The target was an N-terminal domain-containing protein from Maribacter, or one domain of it: METAERKESIQEKRERLKDLSSRAKAIREELLKKCKTPQEVAELEAMSINDLIVKYIYQDEKNQIFNTFKGWIKNGFSVRKGEKAFLLWGRKKQTVEDAKGEEKTEELEFFPVTYVFSNLQVKAFSNGQN

The starting binder was a nanobody: QVQLVETGGGLVQTGGSLRLSCKASGRTKSINIMGWFRQAPGKERDFVAKIIVVLGGTTYADSVKGRFTISRDNASNMVYLLMNNLKPEDTAVYYCAARSSGLGMDDPPERYAYWGQGTQVTVSS

The two are predicted to dock like this:
Amino acid sequence: METAERKESIQEKRERLKDLSSRAKAIREELLKKCKTPQEVAELEAMSINDLIVKYIYQDEKNQIFNTFKGWIKNGFSVRKGEKAFLLWGRKKQTVEDAKGEEKTEELEFFPVTYVFSNLQVKAFSNGQN
Amino acid sequence: QVQLVETGGGLVQTGGSLRLSCKASGRTKSINIMGWFRQAPGKERDFVAKIIVVLGGTTYADSVKGRFTISRDNASNMVYLLMNNLKPEDTAVYYCAARSSGLGMDDPPERYAYWGQGTQVTVSS
Repeated sequence: METAERKESIQEKRERLKDLSSRAKAIREELLKKCKTPQEVAELEAMSINDLIVKYIYQDEKNQIFNTFKGWIKNGFSVRKGEKAFLLWGRKKQTVEDAKGEEKTEELEFFPVTYVFSNLQVKAFSNGQN
Repeated sequence: QVQLVETGGGLVQTGGSLRLSCKASGRTKSINIMGWFRQAPGKERDFVAKIIVVLGGTTYADSVKGRFTISRDNASNMVYLLMNNLKPEDTAVYYCAARSSGLGMDDPPERYAYWGQGTQVTVSS
């Protein structure tokens, strides 16, 4: 399957994610300086690195909700053919506290890459409504 | 600041039904995801269901699929959890929760910034 249709290796994707992570953390640091209430601080500190990347780098006026291919299916939507994914960190199977992959303190290492799609890249298949 | 208030808890017999309600007030325009968690005594808070505000897409824990339905009234900022065919193991304090991030995966409790006070649901044998 030629999807990835590009020659970007997993290691190159991880490097892009490390850069995105660094940028997202820097944005959080600047926003924390502007907080006026404990609630504002708590909200920012509750955000994962993936949350920060989505909210401050990927989201825009139209791309507002991001989910994996399987996550969209569970919500009653399918990803349209030919859409290109956004990168995020996947779940690390326990084992590692070695900051190898986005350990919150180090943010380097064995976290796998996962792929998400925005609400603009999906269509309803209209039989899972509630 | 967002406030969430749950109502609708109570005592019900096995096989019965309840509908929980959660009213969101305050700066609700930034809320992208709302959901329900539950906590039984001595246990951690467990995910129950969530709804993506803009699209209406829903996700359920496996243990409640087919029995529980989450829905939202866009006009009133109300989120509901209709619980059918209740079992004793559904007994817990149920919490409404909300988050402003648009990330629809990886929903542990610590990713939710806003929480209600909780409402007790007790399912008797």

Residues are numbered sequentially along each chain, not by an antibody scheme. All structures and binding outcomes were computed rather than measured.

At the outset, the binder's CDR3 paired its backbone with target Phe66, placed Leu103 against target Asn50, Val54 and Leu88, and formed salt bridges with target Asp51 and Arg91. In CDR2, Leu55 rested on target Trp72, Phe77 and Asn119, while Asn32 of CDR1 touched target Ile65. Each candidate edited the incumbent, the best binder so far, and edits were carried forward only where stated.

## Positions 102 and 106

The candidate changing glycine 102 to phenylalanine and aspartate 106 to leucine was predicted to underperform the incumbent. Gly102 had hydrogen-bonded to the backbone of target Phe66, and Asp106 had paired with target Arg91. No reliable pose emerged, and either added bulk or lost charge could have been responsible.

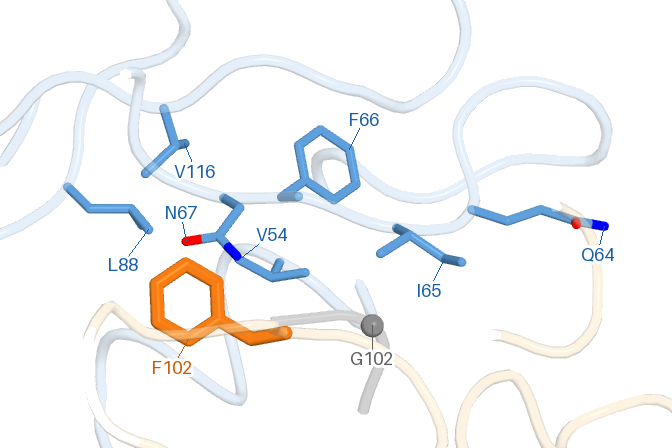
Glycine 102 (old, gray) to phenylalanine (new, orange), with target residues including Val54, Ile65 and Phe66 in blue. Dashes in these pictures mark polar contacts in a single prediction; the text follows the consensus of the predictions, so the two can differ.

## Positions 100 and 104

Changing serine 100 to asparagine and glycine 104 to arginine made predicted binding neither stronger nor weaker. Asn100 lost serine's hydrogen bonds to target Glu43 and Lys55, while Arg104 kept the backbone bond to target Phe66 but not that to Asn67. The pose shifted, breaking the salt bridges of binder Arg99 and Asp106. New contacts, including a hydrogen bond from binder Lys50 to target Asn75, may have compensated.

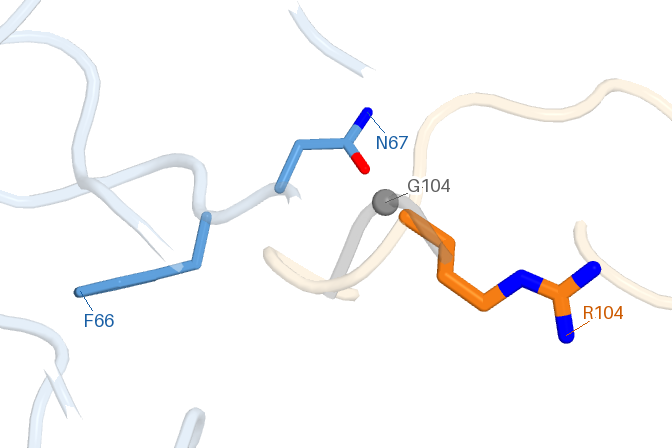
Glycine 104 to arginine, beside target Phe66 and Asn67.

## Position 106

Editing aspartate 106 to serine gave a loss of predicted affinity. Serine could not keep the salt bridge to target Arg91, and the binder was not placed with confidence. The charge may have mattered, although the previous candidate had lost that bridge at no net cost.

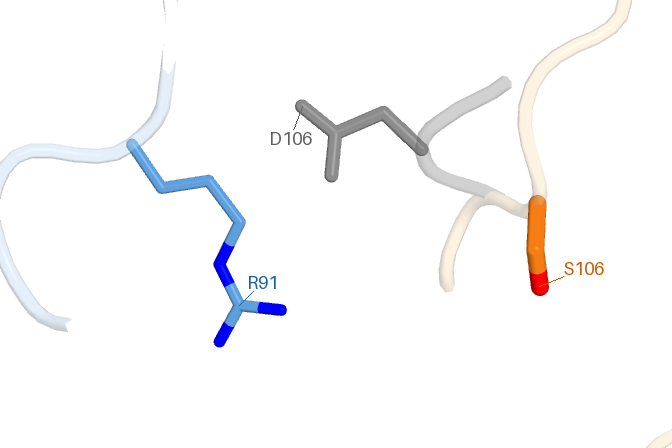
Aspartate 106 to serine, near target Arg91.

## Lysine at 103

The modelled outcome of leucine 103 to lysine was poorer engagement of the target. Leucine had nestled among target Asn50, Val54 and Leu88, whereas the candidate had no dependable pose. Burying a charge against this largely nonpolar patch was probably unfavorable.

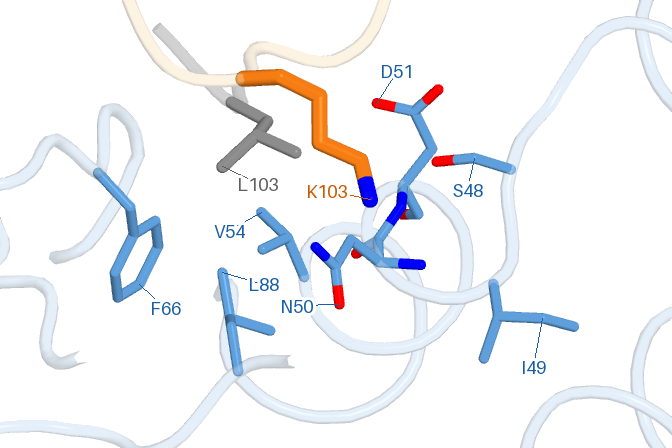
Leucine 103 to lysine, laid onto the earlier design's pose near target Asn50, Val54 and Leu88.

## Positions 54 and 101

Changing valine 54 to histidine and serine 101 to arginine greatly strengthened predicted binding. His54 lay against target Gln64, which valine had only grazed. Arg101 replaced a hydrogen bond to target Asp51 with a salt bridge and reached target Met47, as suits a long, positive side chain.

The pose also shifted. Binder Asn32 bonded to the backbone of target Gln64, and binder Met105 met target Ile65 and Trp72, while losses included the bridge from binder Arg99 to target Asp51. Neither edit could be credited alone, and both were carried forward.

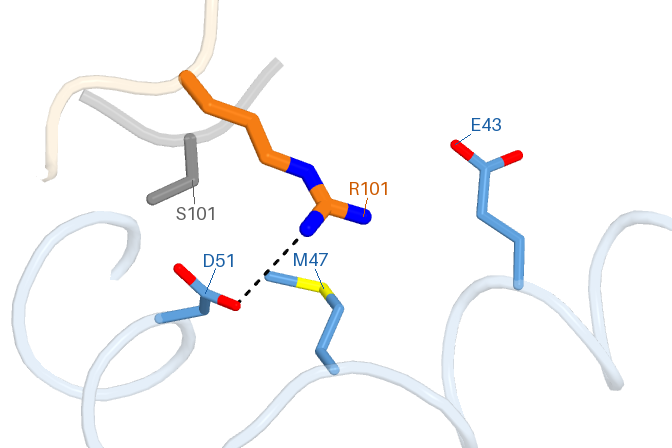
Serine 101 to arginine, with target Glu43, Met47 and Asp51.

## Positions 55 and 58

With leucine 55 to phenylalanine and threonine 58 to tyrosine, the binder was predicted to perform like the incumbent. Phe55 retained target Trp72, Phe77 and Asn119 and added Ile65, suggesting that this aromatic patch accepted either hydrophobic side chain. Position 58 made no lasting contact before or after, and binder Asn32 lost its bond to target Gln64.

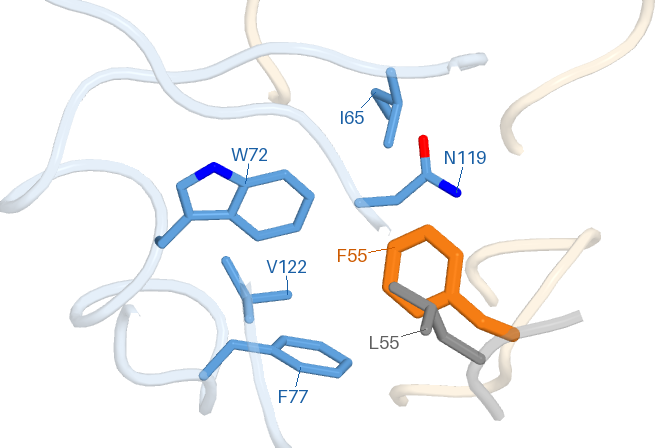
Leucine 55 to phenylalanine, with target Ile65, Trp72, Phe77 and Asn119.

## Glutamate at 32

The expected effect of asparagine 32 to glutamate was much weaker binding. Asparagine had touched target Gln64 and Ile65 and hydrogen-bonded to the Gln64 backbone. The candidate could not be placed reliably, perhaps because glutamate is longer, charged and lacks the amide's hydrogen-bond donor.

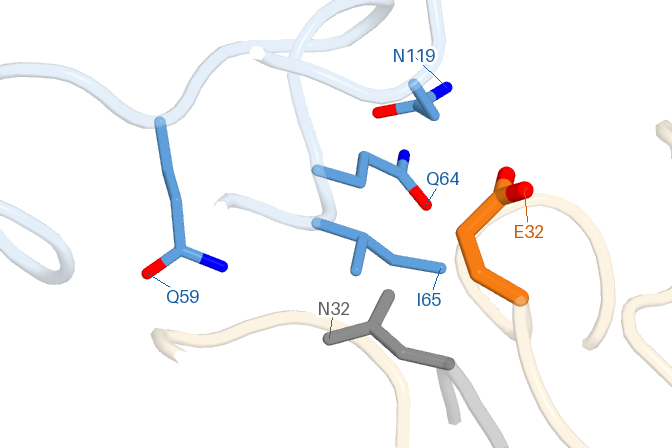
Asparagine 32 to glutamate, near target Gln59, Gln64 and Ile65.

## Histidine at 32

Editing asparagine 32 to histidine gave a large loss of predicted affinity. No credible pose replaced asparagine's fit against target Gln64 and Ile65. Since histidine can donate a hydrogen bond and is usually neutral, the two substitutions together suggested a constraint on size or shape.

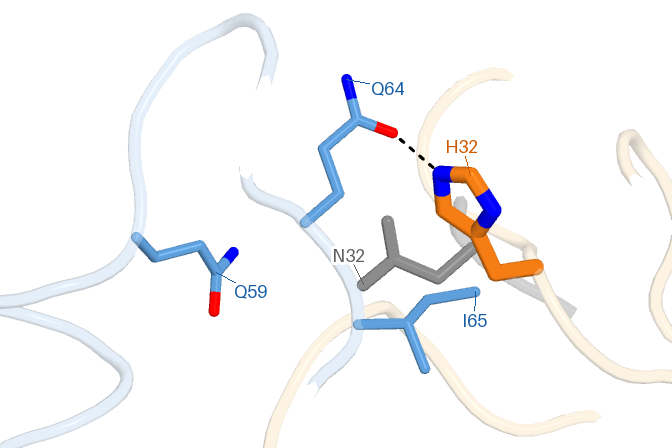
Asparagine 32 to histidine, near target Gln59, Gln64 and Ile65.

## Positions 50 and 54

The computed outcome of lysine 50 to serine with histidine 54 to leucine was a large loss of engagement. Ser50 gave up a marginal contact with target Asn75, and Leu54 did not hold target Gln64. Binder Asn32 also lost its bond to that residue, amid other rearrangements. A polar ring may have suited Gln64 better than an aliphatic chain, but the edits were not separated.

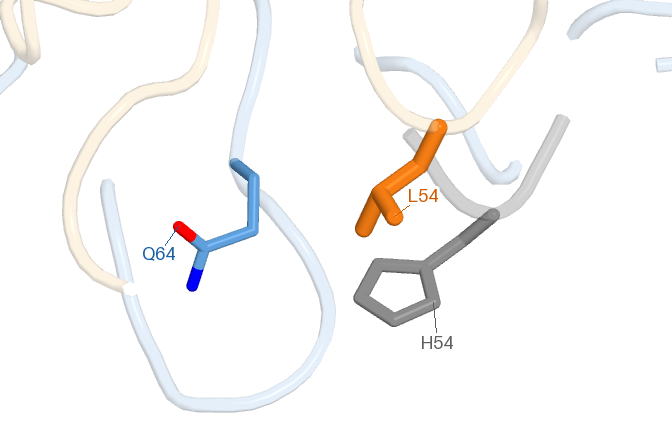
Histidine 54 to leucine, beside target Gln64.

## Methionine at 103

Changing leucine 103 to methionine sharply weakened predicted binding, and the pose became uncertain. Methionine is also hydrophobic, so the patch formed by target Asn50, Val54 and Leu88 seemed to favor leucine's branched shape as well as its nonpolar character.

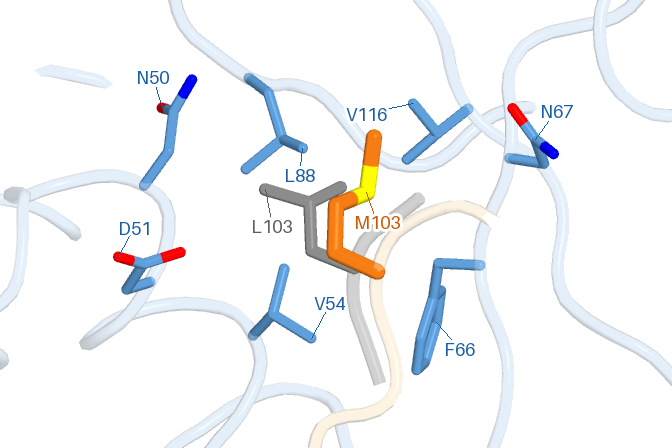
Leucine 103 to methionine, among target Asn50, Val54, Phe66 and Leu88.

## Positions 55 and 59

The candidate changing leucine 55 to arginine and threonine 59 to leucine was predicted to fall far short of the incumbent. It had no trustworthy pose. Arginine brought charge to the position facing target Trp72 and Phe77, and leucine could not make threonine's hydrogen bond to target Asn75. Either might explain the loss.

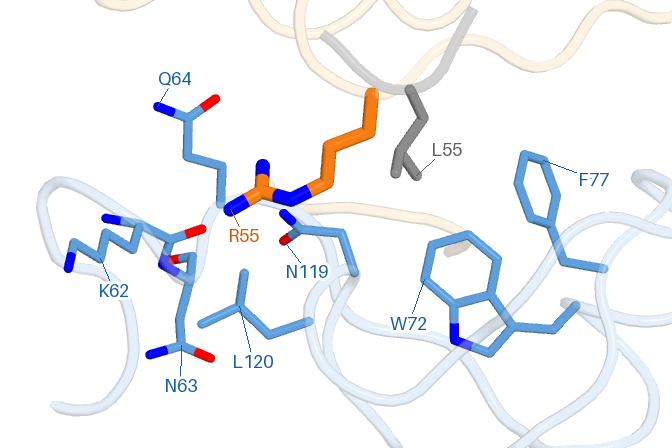
Leucine 55 to arginine, laid onto the earlier design's pose near target Trp72, Phe77 and Asn119.

## Positions 57 and 103

The expected effect of glycine 57 to valine with leucine 103 to tryptophan was far weaker binding. Gly57 had only brushed target Phe77, and the candidate's placement was unresolved. Tryptophan may have been too large for leucine's place by target Val54 and Leu88, though valine could also have strained CDR2.

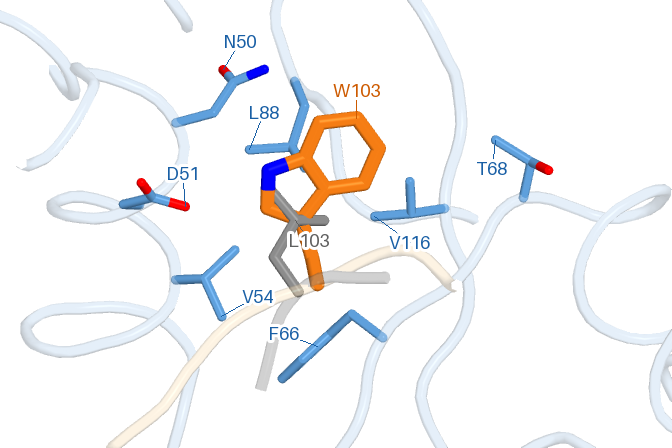
Leucine 103 to tryptophan, among target Asn50, Val54, Phe66 and Leu88.

## Position 102

Editing glycine 102 to serine gave a gain in predicted affinity and was carried forward. Serine kept the backbone pairing with target Phe66 and added a hydrogen bond to target Gln59, while binder Leu103 gained contact with Phe66. These gains apparently outweighed the loss of two links, from binder Asn32 to target Gln64 and from binder Arg111 to target Asp51. A small hydroxyl may have fitted where phenylalanine could not, although phenylalanine was never tried alone.

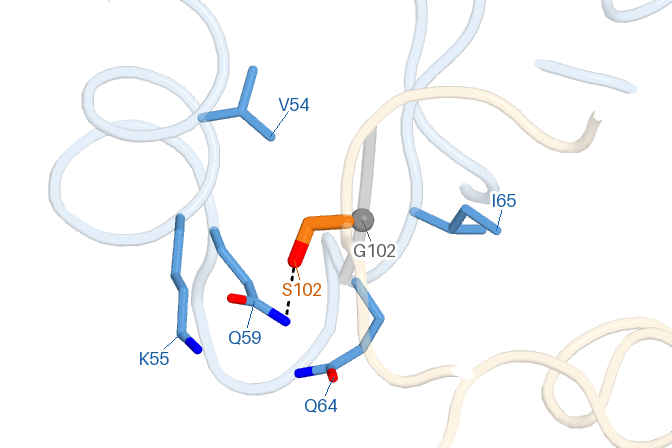
Glycine 102 to serine, with target Lys55, Gln59 and Gln64.

## Positions 100 and 111

The modelled outcome of serine 100 to valine with arginine 111 to alanine was improved engagement, and both edits were retained. Neither position held a steady contact with the target in the incumbent or the candidate, so the contacts did not explain the gain.

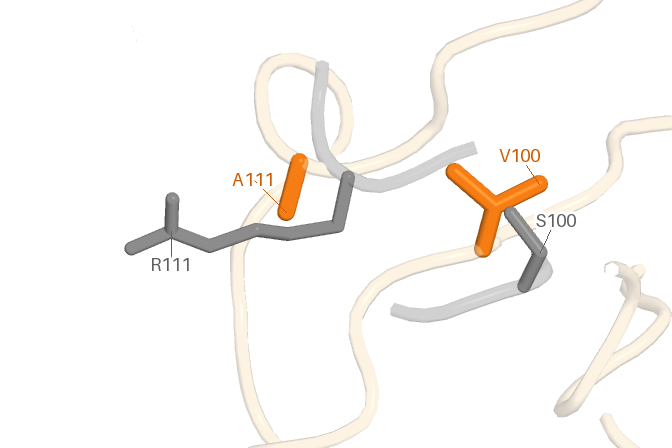
Serine 100 to valine and arginine 111 to alanine, with no target residue close enough to be drawn.

## Positions 33 and 105

Changing isoleucine 33 to valine and methionine 105 to valine weakened predicted binding. Val33 scarcely reached target Ile65, against which isoleucine had rested. Val105 kept target Ile65 and Asn75 but lost Trp72. Both side chains were shorter, and either may have loosened the hydrophobic packing.

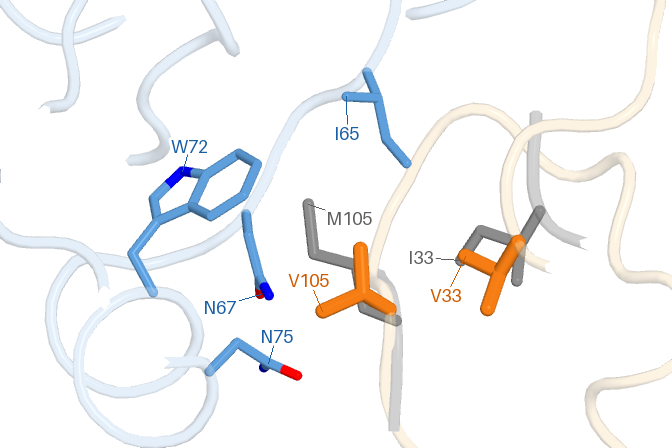
Methionine 105 to valine and isoleucine 33 to valine, with target Ile65, Trp72 and Asn75.

## Positions 27 and 105

With arginine 27 to proline and methionine 105 to aspartate, the binder was predicted to underperform the incumbent by a wide margin. No reliable pose was obtained. A short, charged side chain was probably ill suited to methionine's place against target Ile65 and Trp72. Arg27 had made no steady contact, but proline might have distorted CDR1.

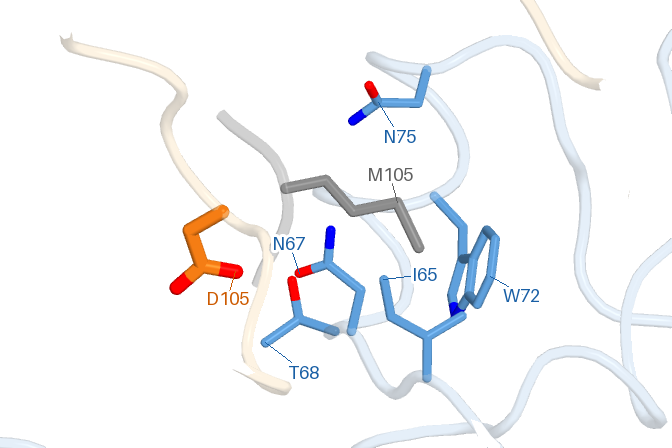
Methionine 105 to aspartate, laid onto the earlier design's pose near target Ile65, Trp72 and Asn75.

## Positions 104 and 105

The expected effect of glycine 104 to phenylalanine with methionine 105 to leucine was weaker binding. Phe104 kept the backbone bond to target Phe66 and spread over target Ile65, Phe66, Asn67 and Trp72. Leu105, however, lost methionine's hold on target Ile65, Trp72 and Asn75 and made only glancing contacts. The ring may have displaced its neighbor, at a cost that new contacts here and elsewhere did not repay.

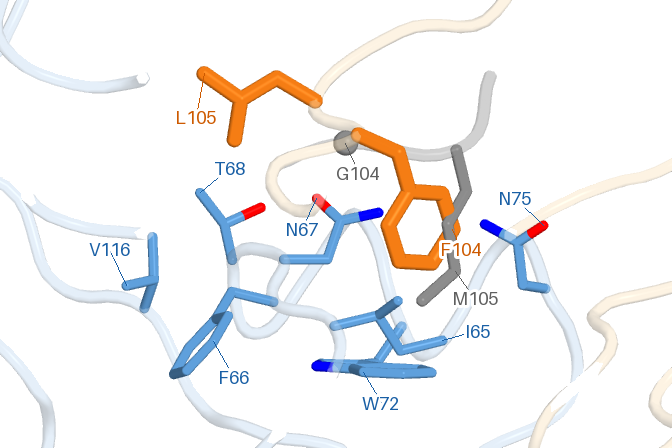
Glycine 104 to phenylalanine and methionine 105 to leucine, with target Ile65, Phe66, Asn67 and Trp72.

## The resulting design

The best design combined valine 54 to histidine, serine 100 to valine, serine 101 to arginine, glycine 102 to serine and arginine 111 to alanine. Its interface was modelled with confidence, and it was predicted to bind far better than the starting nanobody.

Its sequence was: QVQLVETGGGLVQTGGSLRLSCKASGRTKSINIMGWFRQAPGKERDFVAKIIVHLGGTTYADSVKGRFTISRDNASNMVYLLMNNLKPEDTAVYYCAARVRSLGMDDPPEAYAYWGQGTQVTVSS

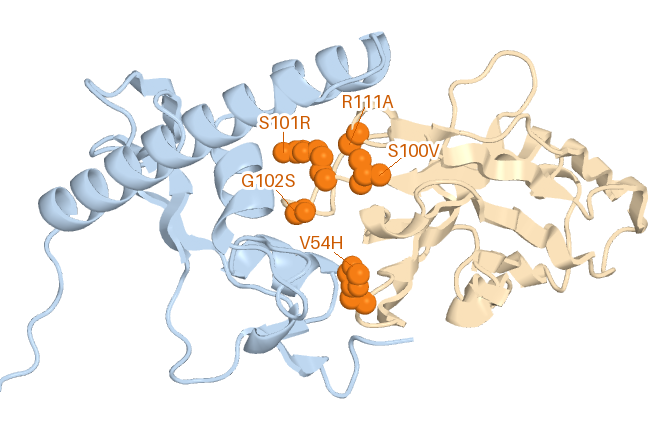
The whole final complex, with the target pale blue, the binder pale orange and the side chains that differ from the start as orange spheres.

The predictions favored a CDR3 whose backbone paired with target Phe66 at positions 102 and 104. Small, polar Ser102 also reached target Gln59, while larger residues at 104, tried only alongside other edits, brought no advantage over glycine. Between them, leucine was preferred at 103, against target Val54 and Leu88. On either side, positive Arg101 met target Asp51, and long, nonpolar Met105 spanned target Ile65 and Trp72, though neither was tested in isolation.

Elsewhere, the favored binder set compact Asn32 and hydrophobic Ile33 against target Ile65, His54 against target Gln64, Lys50 toward target Asn75, and leucine or phenylalanine at 55 on target Trp72 and Phe77. The predictions argued against replacing binder Leu103, enlarging Asn32 or removing Asp106, even though the last made no steady contact in the final complex. Paired edits further suggested avoiding charge at 55 and 105 and shorter side chains at 33 and 105.